The target is the Swiss Army Knife 2H phosphoesterase domain-containing protein.

Target sequence: MTEYIEIRGYLDYDPDRQNMKNRTQYWCVLQLPNDLVRYYQYFVRKEHHVDMQMPAWGAHVSIIRGEKPDDNHIHLWKKYHKQKFTIRFNPYIDQVKDKKQSGSFYIINFESPELMKIREELGLSVHNDFHLTIGRTYYD

Starting minibinder sequence: SAEERRANGPRFQLSVVSESGEYRATLTVYRDDDGNIELVIEPEQDVDSGEMRRILAFLGRFAFFFLNN

Predicted structure:
């Protein structure tokens, strides 16, 4: 059976990402409590005997990354900045091999009509597939 | 104390919802300045249904994590 988790985060437009040399313009993330990721890393470590690090920018979901709204919609950028949004997901953790180097990413995929609507209001492409990165390994 | 832990606000909070959407329970985690943990689980519906019991079992895994980490 498939219970699902509901958790509240907040929207953060153009987040300040320390140590990023070329800042991504037009970035919108849902910031989530880091303990959610710590919990799932605990489970994955115990079950699969792997070593994981916390994601570099913590628990977050990218909603928009590097996609400038057109002139008719740009005035809506930051409309929901710092506002709370809730997501729902089944906690199925998918392992996806890193194409650039050894190791894998561990992610939770989910759909969110609420986050999809943010993209739609900005005139961006509408897709309903979001993910939360739990962590990664650097070995096979 | 419990009152000190609650005054600092929750460290973590989430809900687990049944597939049907009809049953929900919330876990809230508080901590004080000394790192002591208090967990509150609040079911929204009767605890004698099978769906609520599964939700509470699910939340128990989170509770176990916070009590041991």
């Amino acid at each position: 059976m498939t219970e699902y988790i509901e958790i509240r985060g907040y929207l953060d437009y153009d987040p300040d990402r320390q140590n990023m040399k070329n800042r991504t313009q037009y970035w919108c993330v849902l910031q989530l409590p880091n303990d959610l990721v710590r919990y799932y890393q605990y489970f994955v470590r115990k079950e699969h005997h792997v070593d994981m690090q916390m994601p570099a920018w913590g628990a977050h979901v990218s909603i928009i990354r590097g996609e400038k709204p057109d002139d008719n919609h740009i005035h809506l950028w930051k409309k929901y900045h710092k506002q709370k949004f809730t997501i729902r997901f089944n906690p199925y953790i998918d392992q996806v091999k890193d194409k650039k180097q050894s190791g894998s990413f561990y992610i939770i995929n989910f759909e969110s009509p609420e986050l999809m609507k943010i993209r739609e209001e900005l005139g961006l492409s509408v897709h309903n597939d979001f993910h939360l990165t739990i962590g990664r390994t650097y070995y096979d | 104390s419990a009152e000190e832990r609650r005054a600092n606000g929750p460290r973590f909070q989430l809900s687990v919802v049944s597939e049907s959407g009809e049953y929900r329970a919330t876990l809230t985690v508080y901590r004080d300045d000394d790192g002591n943990i208090e967990l509150v689980i609040e079911p929204e519906q009767d605890v004698d249904s099978g769906e609520m019991r599964r939700i509470l079992a699910f939340l128990g895994r989170f509770a176990f994590f916070f009590l041991n980490n």

All structures and binding effects described here are predicted by computation rather than measured in a laboratory.

## Step 1

Q: Does the binder change p.Phe12Tyr/p.Leu14Arg/p.Glu19Ile weaken predicted binding?

A: Yes, greatly, so the starting design remains the current lead. There, binder Phe12 rests against target Ile7, Pro33, Asp35 and Leu36, binder Leu14 against target Ile5 and Ile7, and binder Glu19 against target Thr2. The variant cannot be placed reliably on the target. A charge and a hydroxyl may suit this largely hydrophobic patch poorly, but no single mutation can be blamed.

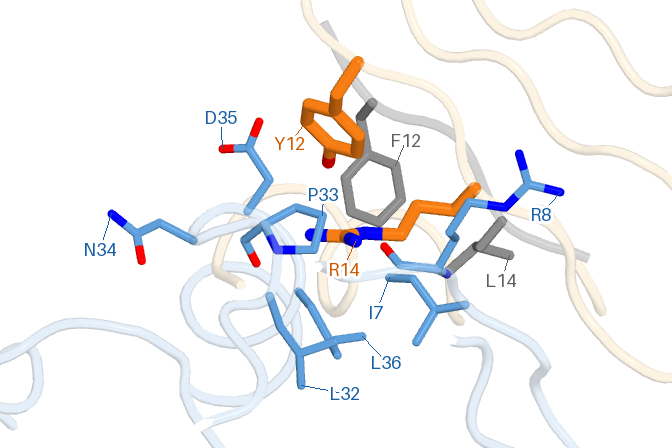
Binder p.Phe12Tyr/p.Leu14Arg overlaid on the earlier pose near target Ile7, Pro33, Asp35 and Leu36, with old side chains gray, new ones orange and target residues blue. Here and below, any dashes link polar atoms that lie close in one sampled model; a bond that most other predictions lack is treated as absent in the text.

## Step 2

Q: What does p.Phe66Lys do to the modelled strength of the complex?

A: It weakens it sharply, and the mutation is dropped. Phe66, on the binder's second helix, lies against target Asp35. Lysine could in principle pair with that acid, yet no dependable binding arrangement emerges. The ring's broad packing surface probably matters more here than an opposite charge.

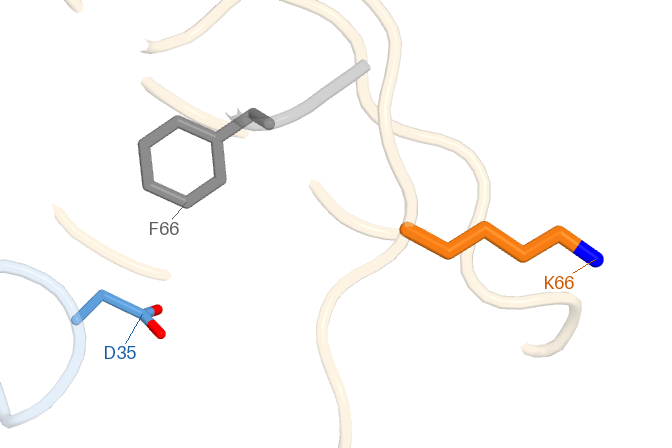
Binder p.Phe66Lys overlaid on the earlier pose beside target Asp35.

## Step 3

Q: Does p.Leu14Ile/p.Phe66Leu reduce the binder's affinity for the target?

A: Yes, predicted affinity decreases, and the current lead stays. On the binder's first strand, Ile14 keeps contact with target Ile5 but loses Ile7, while binder Leu66 still meets target Asp35. Despite some gains elsewhere, binder Phe12 loses target Ile7 and Leu36, and binder Phe58 loses target Pro91. Together, the mutations appear to loosen the hydrophobic packing.

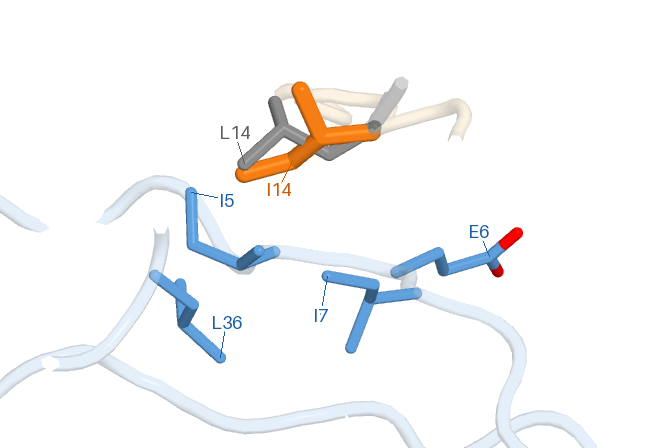
Binder p.Leu14Ile with target Ile5, Glu6, Ile7 and Leu36.

## Step 4

Q: What is the net effect on binding when the current lead acquires p.Leu14Val?

A: A net gain is predicted, and the variant becomes the current lead. Binder Leu14 presses against target Ile5 and Ile7, whereas valine only grazes that strand. Binder Phe64 also gains contact with target Tyr42. Valine is smaller and well suited to strands, so it may let the surrounding interface settle more comfortably.

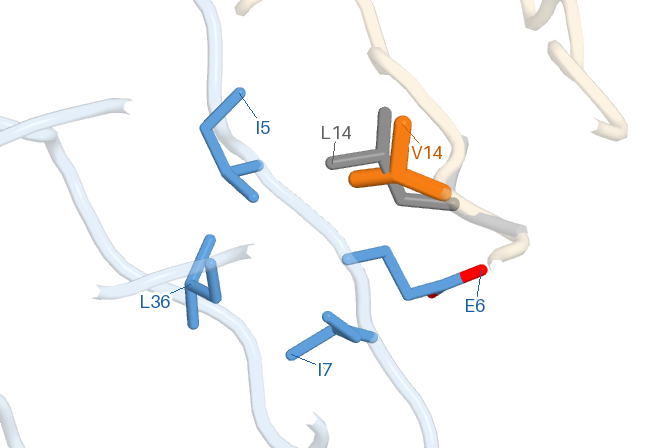
Binder p.Leu14Val with target Ile5, Glu6, Ile7 and Leu36.

## Step 5

Q: Does p.Phe62His reduce the binder's computed affinity for the target?

A: Yes, it reduces it severely and is not kept. From the second helix, binder Phe62 nestles among target Ile5, Leu36 and Tyr39. With histidine, the binder's placement becomes uncertain. A smaller, more polar ring is probably a poor match for these hydrophobic neighbors.

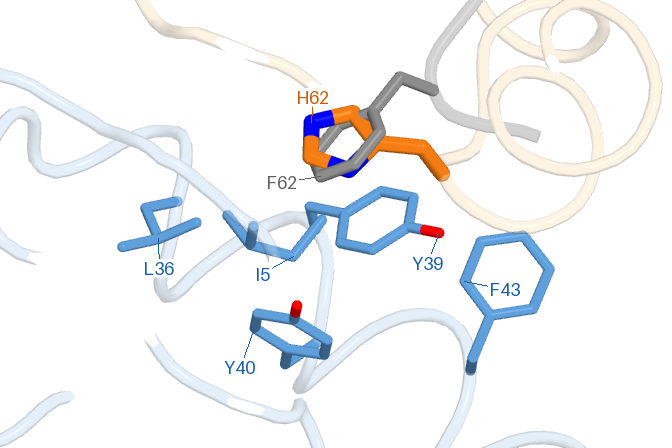
Binder p.Phe62His overlaid on the earlier pose among target Ile5, Leu36, Tyr39, Tyr40 and Phe43.

## Step 6

Q: Does the p.Arg31Glu/p.Leu39Val/p.Gly50Glu variant outperform the current lead at binding?

A: Yes, it is predicted to, and all three mutations carry forward. They sit on the binder's second strand, third strand and second helix, respectively, and none touches the target consistently before or after. Binder Glu19 gains contact with target Tyr4, but the contacts do little to explain the result. An effect on the binder's fold or overall charge is possible.

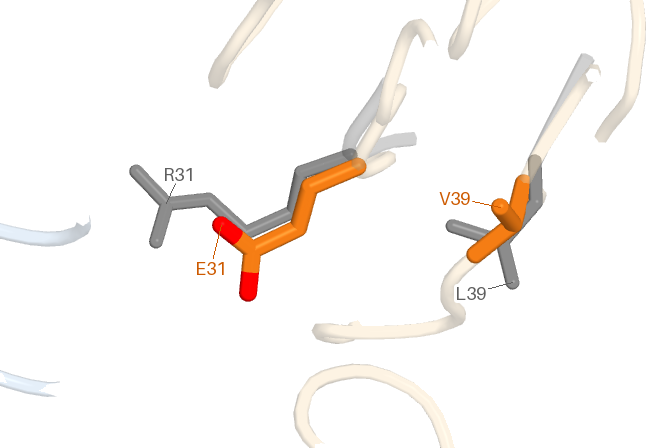
Binder p.Arg31Glu/p.Leu39Val, with no target residue close enough to be drawn.

## Step 7

Q: Does p.Phe12Ile/p.Val16Arg/p.Phe65Trp weaken predicted binding?

A: Yes, by a wide margin, so the current lead stands. Binder Ile12 keeps phenylalanine's partners, binder Trp65 still meets target Arg38, Tyr39 and Tyr42, and binder Arg16 adds a salt bridge to target Glu3 and contact with Ile5. Elsewhere, binder Arg61 loses target Tyr39, and binder Arg11 approaches the similarly charged target Arg38. The new shapes may fit the same partners less well, though their effects cannot be separated.

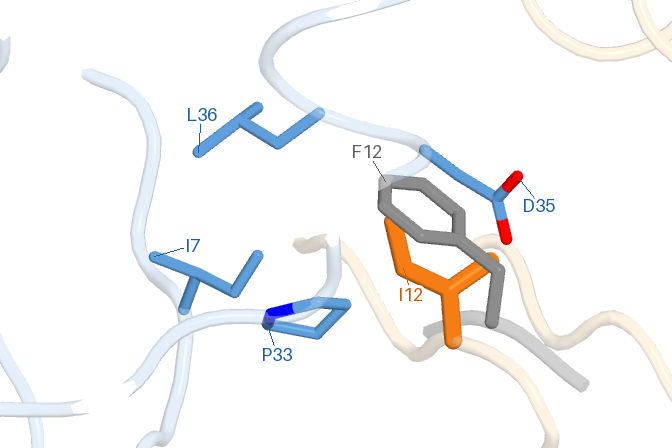
Binder p.Phe12Ile with target Ile7, Pro33, Asp35 and Leu36.

## Step 8

Q: What does p.Gln13Phe/p.Arg24Asn/p.Phe64Ile do to the strength of the complex?

A: It is expected to weaken it and is set aside. Binder position 13 only brushes target Ile7 with either side chain. On the binder's second strand, Asn24 loses arginine's salt bridge to target Glu6, while binder Ile64 loses target Tyr42. The bridge from binder Arg61 to target Glu47 also disappears. Any of these losses could contribute.

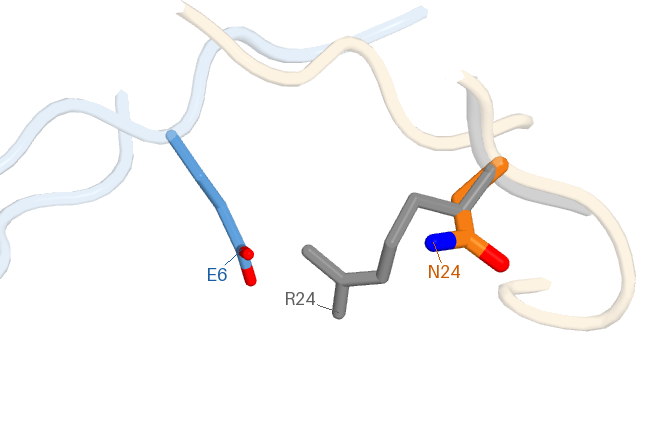
Binder p.Arg24Asn with target Glu6.

## Step 9

Q: Does p.Ser15Thr/p.Arg61Lys reduce the binder's affinity for the target?

A: No, predicted affinity seems steady, and the current lead is unchanged. Binder position 15 hydrogen-bonds to target Glu6 backbone to backbone, which serine and threonine both allow. Binder Lys61 keeps contact with target Tyr39 but gives up Phe43 and the salt bridge to Glu47, suggesting that those interactions are dispensable.

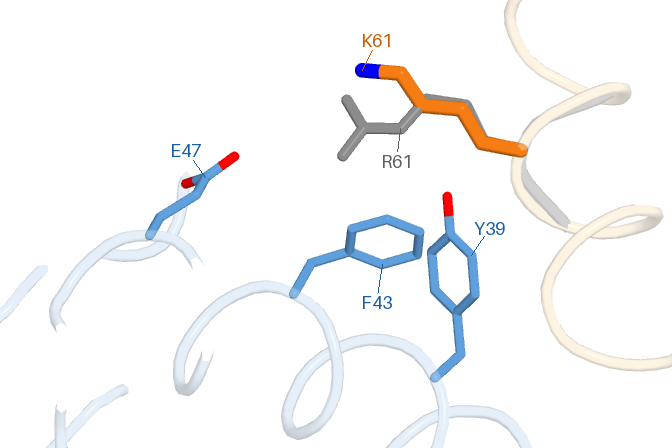
Binder p.Arg61Lys with target Tyr39, Phe43 and Glu47.

## Step 10

Q: What is the net effect on binding when the current lead acquires p.Ala2Ser/p.Val17Ile/p.Glu31Ala?

A: Essentially none is predicted, and the mutations are not adopted. Binder positions 2 and 31 have no lasting target contact in either version. Binder Ile17, like valine, forms a backbone hydrogen bond with target Tyr4 and leans on Glu6. Both side chains are beta-branched and favor strands, which may explain the tolerance.

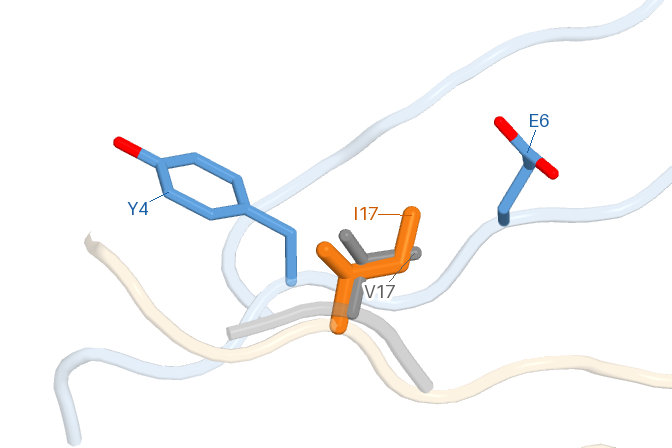
Binder p.Val17Ile with target Tyr4 and Glu6.

## Step 11

Q: Does p.Arg11Ala/p.Val16Ala reduce the binder's computed affinity for the target?

A: Yes, it reduces it, and the current lead holds. Binder Ala11 cannot make arginine's salt bridge to target Asp35. Binder Ala16 loses valine's contact with target Glu3 and only skims Tyr4 and Ile5. Binder Ile55 picks up target Glu3, but apparently does not make up for trimming these first-strand side chains.

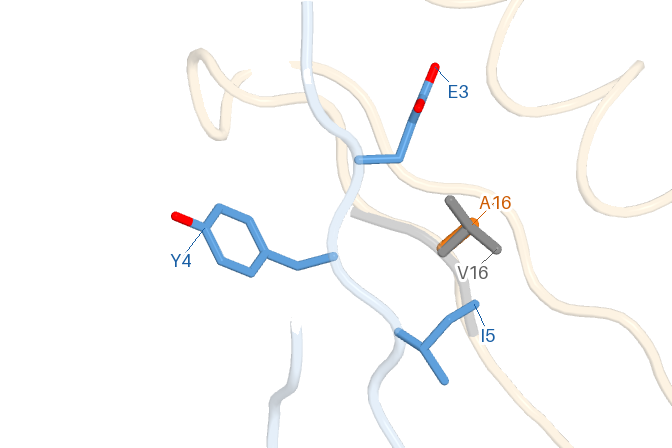
Binder p.Val16Ala with target Glu3, Tyr4 and Ile5.

## Step 12

Q: Does the p.Glu19Ser/p.Asn69Gly variant outperform the current lead at binding?

A: No, they are predicted to perform alike, so the current lead stays. Binder position 19 trades target Thr2 and Tyr4 for Met1, and binder Gly69 retains little of asparagine's contact with target Tyr42. Both positions lie in loops, where these particular contacts seem to add little.

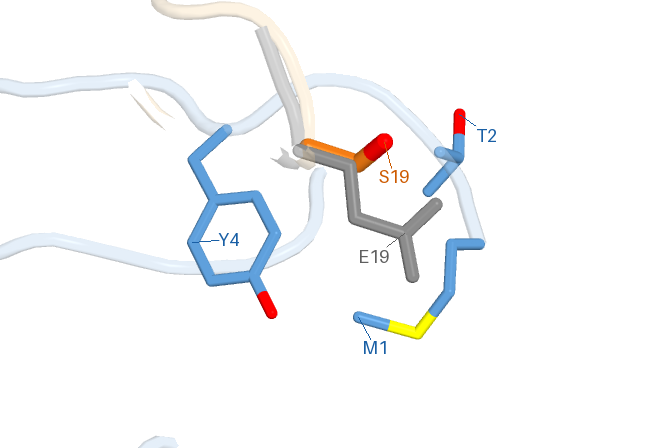
Binder p.Glu19Ser with target Met1, Thr2 and Tyr4.

## Step 13

Q: Does p.Val17Trp/p.Arg54Lys/p.Ile55His weaken predicted binding?

A: Yes, it does, and the variant is dropped. Binder Trp17 keeps the backbone bond to target Tyr4, but its packing shifts from target Glu6 to Tyr4 and Arg88. On the binder's second helix, Lys54 loses arginine's salt bridge to target Glu3, while His55 gains a hydrogen bond to that acid. Binder Val14, which rests on target Ile7 in the current lead, loses that contact. The losses plausibly outweigh the gains.

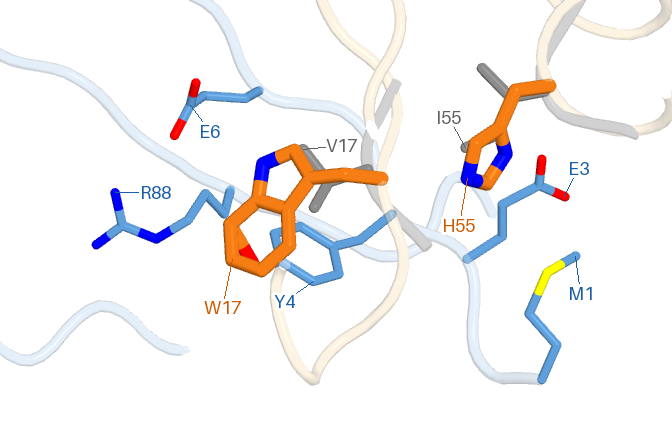
Binder p.Val17Trp/p.Ile55His with target Met1, Glu3, Tyr4, Glu6 and Arg88.

## Step 14

Q: What does p.Phe58Leu/p.Asn69Phe do to the modelled strength of the complex?

A: It strengthens it, making this variant the current lead. On the second helix, binder position 58 exchanges target Ile5 and Pro91 for Glu3, and binder Phe62 also loses target Ile5. At the binder's end, Phe69 keeps contact with target Tyr42 and adds a backbone hydrogen bond to target Arg38. That bond and ring-to-ring packing may secure the tail, but neither mutation is tested alone.

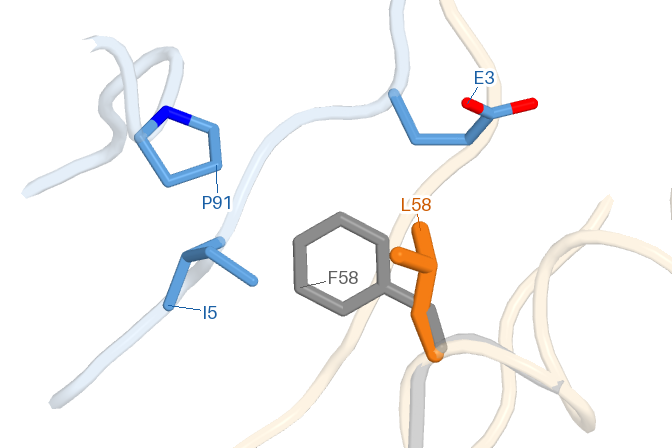
Binder p.Phe58Leu with target Glu3, Ile5 and Pro91.

## Step 15

Q: Does p.Arg11Met/p.Val17Leu reduce the binder's affinity for the target?

A: Yes, predicted affinity falls steeply, and neither mutation is kept. Binder Met11 still touches target Asp35 and removes a like-charge encounter with target Arg38, but forfeits the salt bridge. Binder Leu17 loses the backbone hydrogen bond to target Tyr4 and scarcely reaches Glu3 and Glu6. The binder's first strand probably loosens at both ends.

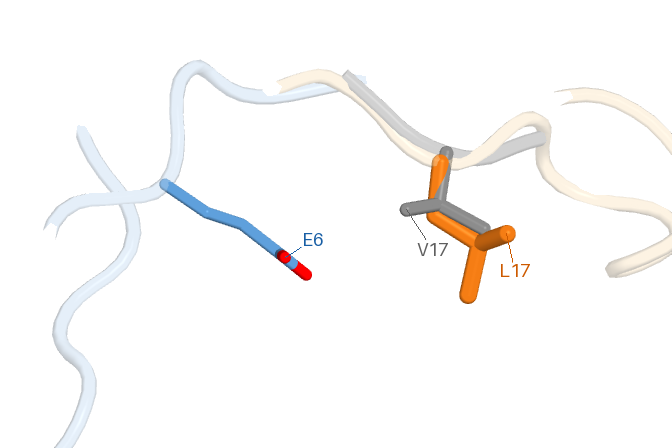
Binder p.Val17Leu beside target Glu6, with the earlier binder overlaid on the new pose.

## Step 16

Q: What is the net effect on binding when the current lead acquires p.Arg24Thr/p.Phe66Tyr?

A: A large net loss is predicted, so the current lead remains. Binder Thr24 loses the salt bridge to target Glu6. Binder Tyr66 stays against target Asp35 and adds a hydrogen bond to it, but binder Phe69 parts from target Tyr42. The missing bridge, the cost of accommodating a hydroxyl, or both could be responsible.

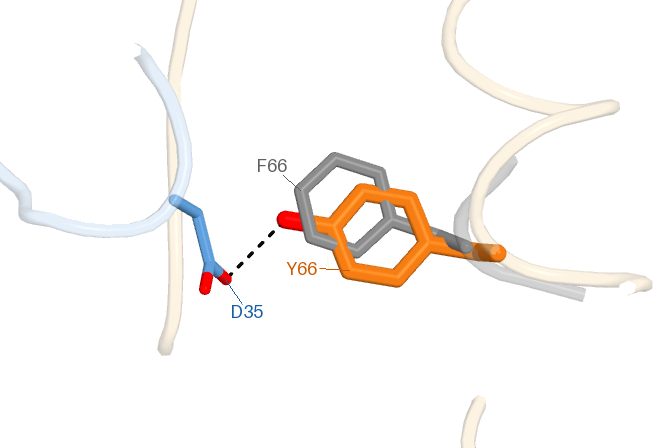
Binder p.Phe66Tyr with target Asp35.

## Step 17

Q: Does p.Phe62Thr reduce the binder's computed affinity for the target?

A: Yes, it reduces it, and phenylalanine stays. Binder Thr62 still touches target Tyr39 and gains a hydrogen bond to it, but no longer reaches Leu36. Binder Arg61 also loses target Phe43. As with histidine, a smaller polar side chain seems unable to replace a large hydrophobic ring.

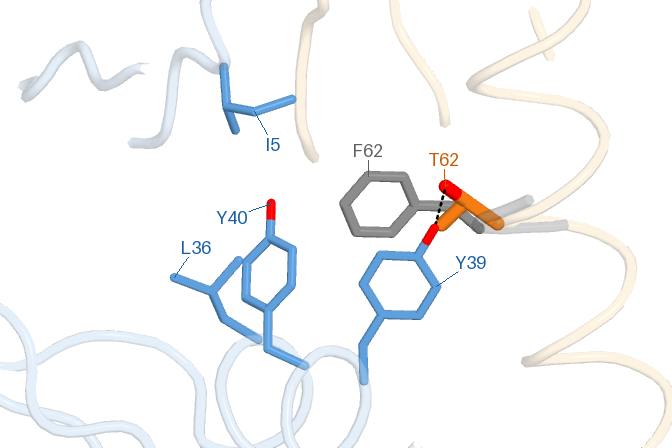
Binder p.Phe62Thr with target Ile5, Leu36, Tyr39 and Tyr40.

## What the predictions favor

The best design carries p.Leu14Val/p.Arg31Glu/p.Leu39Val/p.Gly50Glu/p.Phe58Leu/p.Asn69Phe and is predicted to bind far better than the starting design, with a confidently modelled interface.

Final sequence: SAEERRANGPRFQVSVVSESGEYRATLTVYEDDDGNIEVVIEPEQDVDSEEMRRILALLGRFAFFFLNF

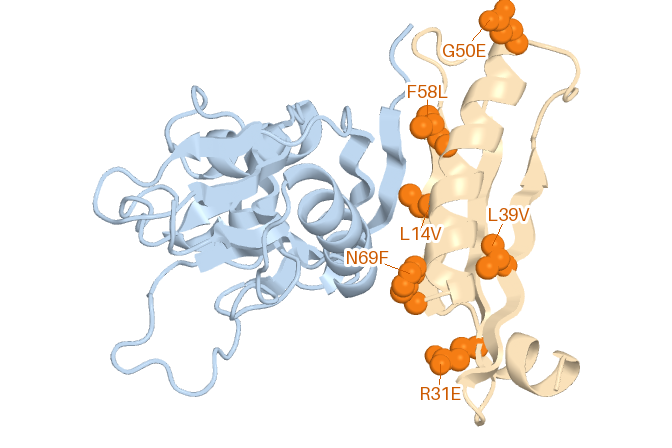
The whole final complex, with the target pale blue, the binder pale orange and side chains that differ from the start as orange spheres.

The predictions favor a binder strand paired with the target's N-terminal strand, through backbone bonds from binder positions 15 and 17 to target Glu6 and Tyr4. Valine is preferred to leucine at binder position 14, and valine or isoleucine suits position 17.

Beside this pairing, they favor phenylalanines at binder positions 12, 62, 65 and 66, covering the target helix from Asp35 to Tyr42. The evidence is most direct for binder Phe62 and Phe66, each mutated alone. Binder Arg11, Arg24 and Arg54 pair with target Asp35, Glu6 and Glu3, respectively, and every variant lacking one fares worse, though always alongside other mutations. Binder Leu58 and Phe69 are favored as a pair, and Glu31, Val39 and Glu50 as a group, while positions 15, 19 and 61 tolerate modest changes.

The predictions argue against polar replacements for the binder's central phenylalanines, against giving up those three salt bridges and, less certainly, against bulky side chains at binder positions 14, 16 and 17. An added hydrogen bond or salt bridge is no assurance of better predicted binding when existing packing is lost.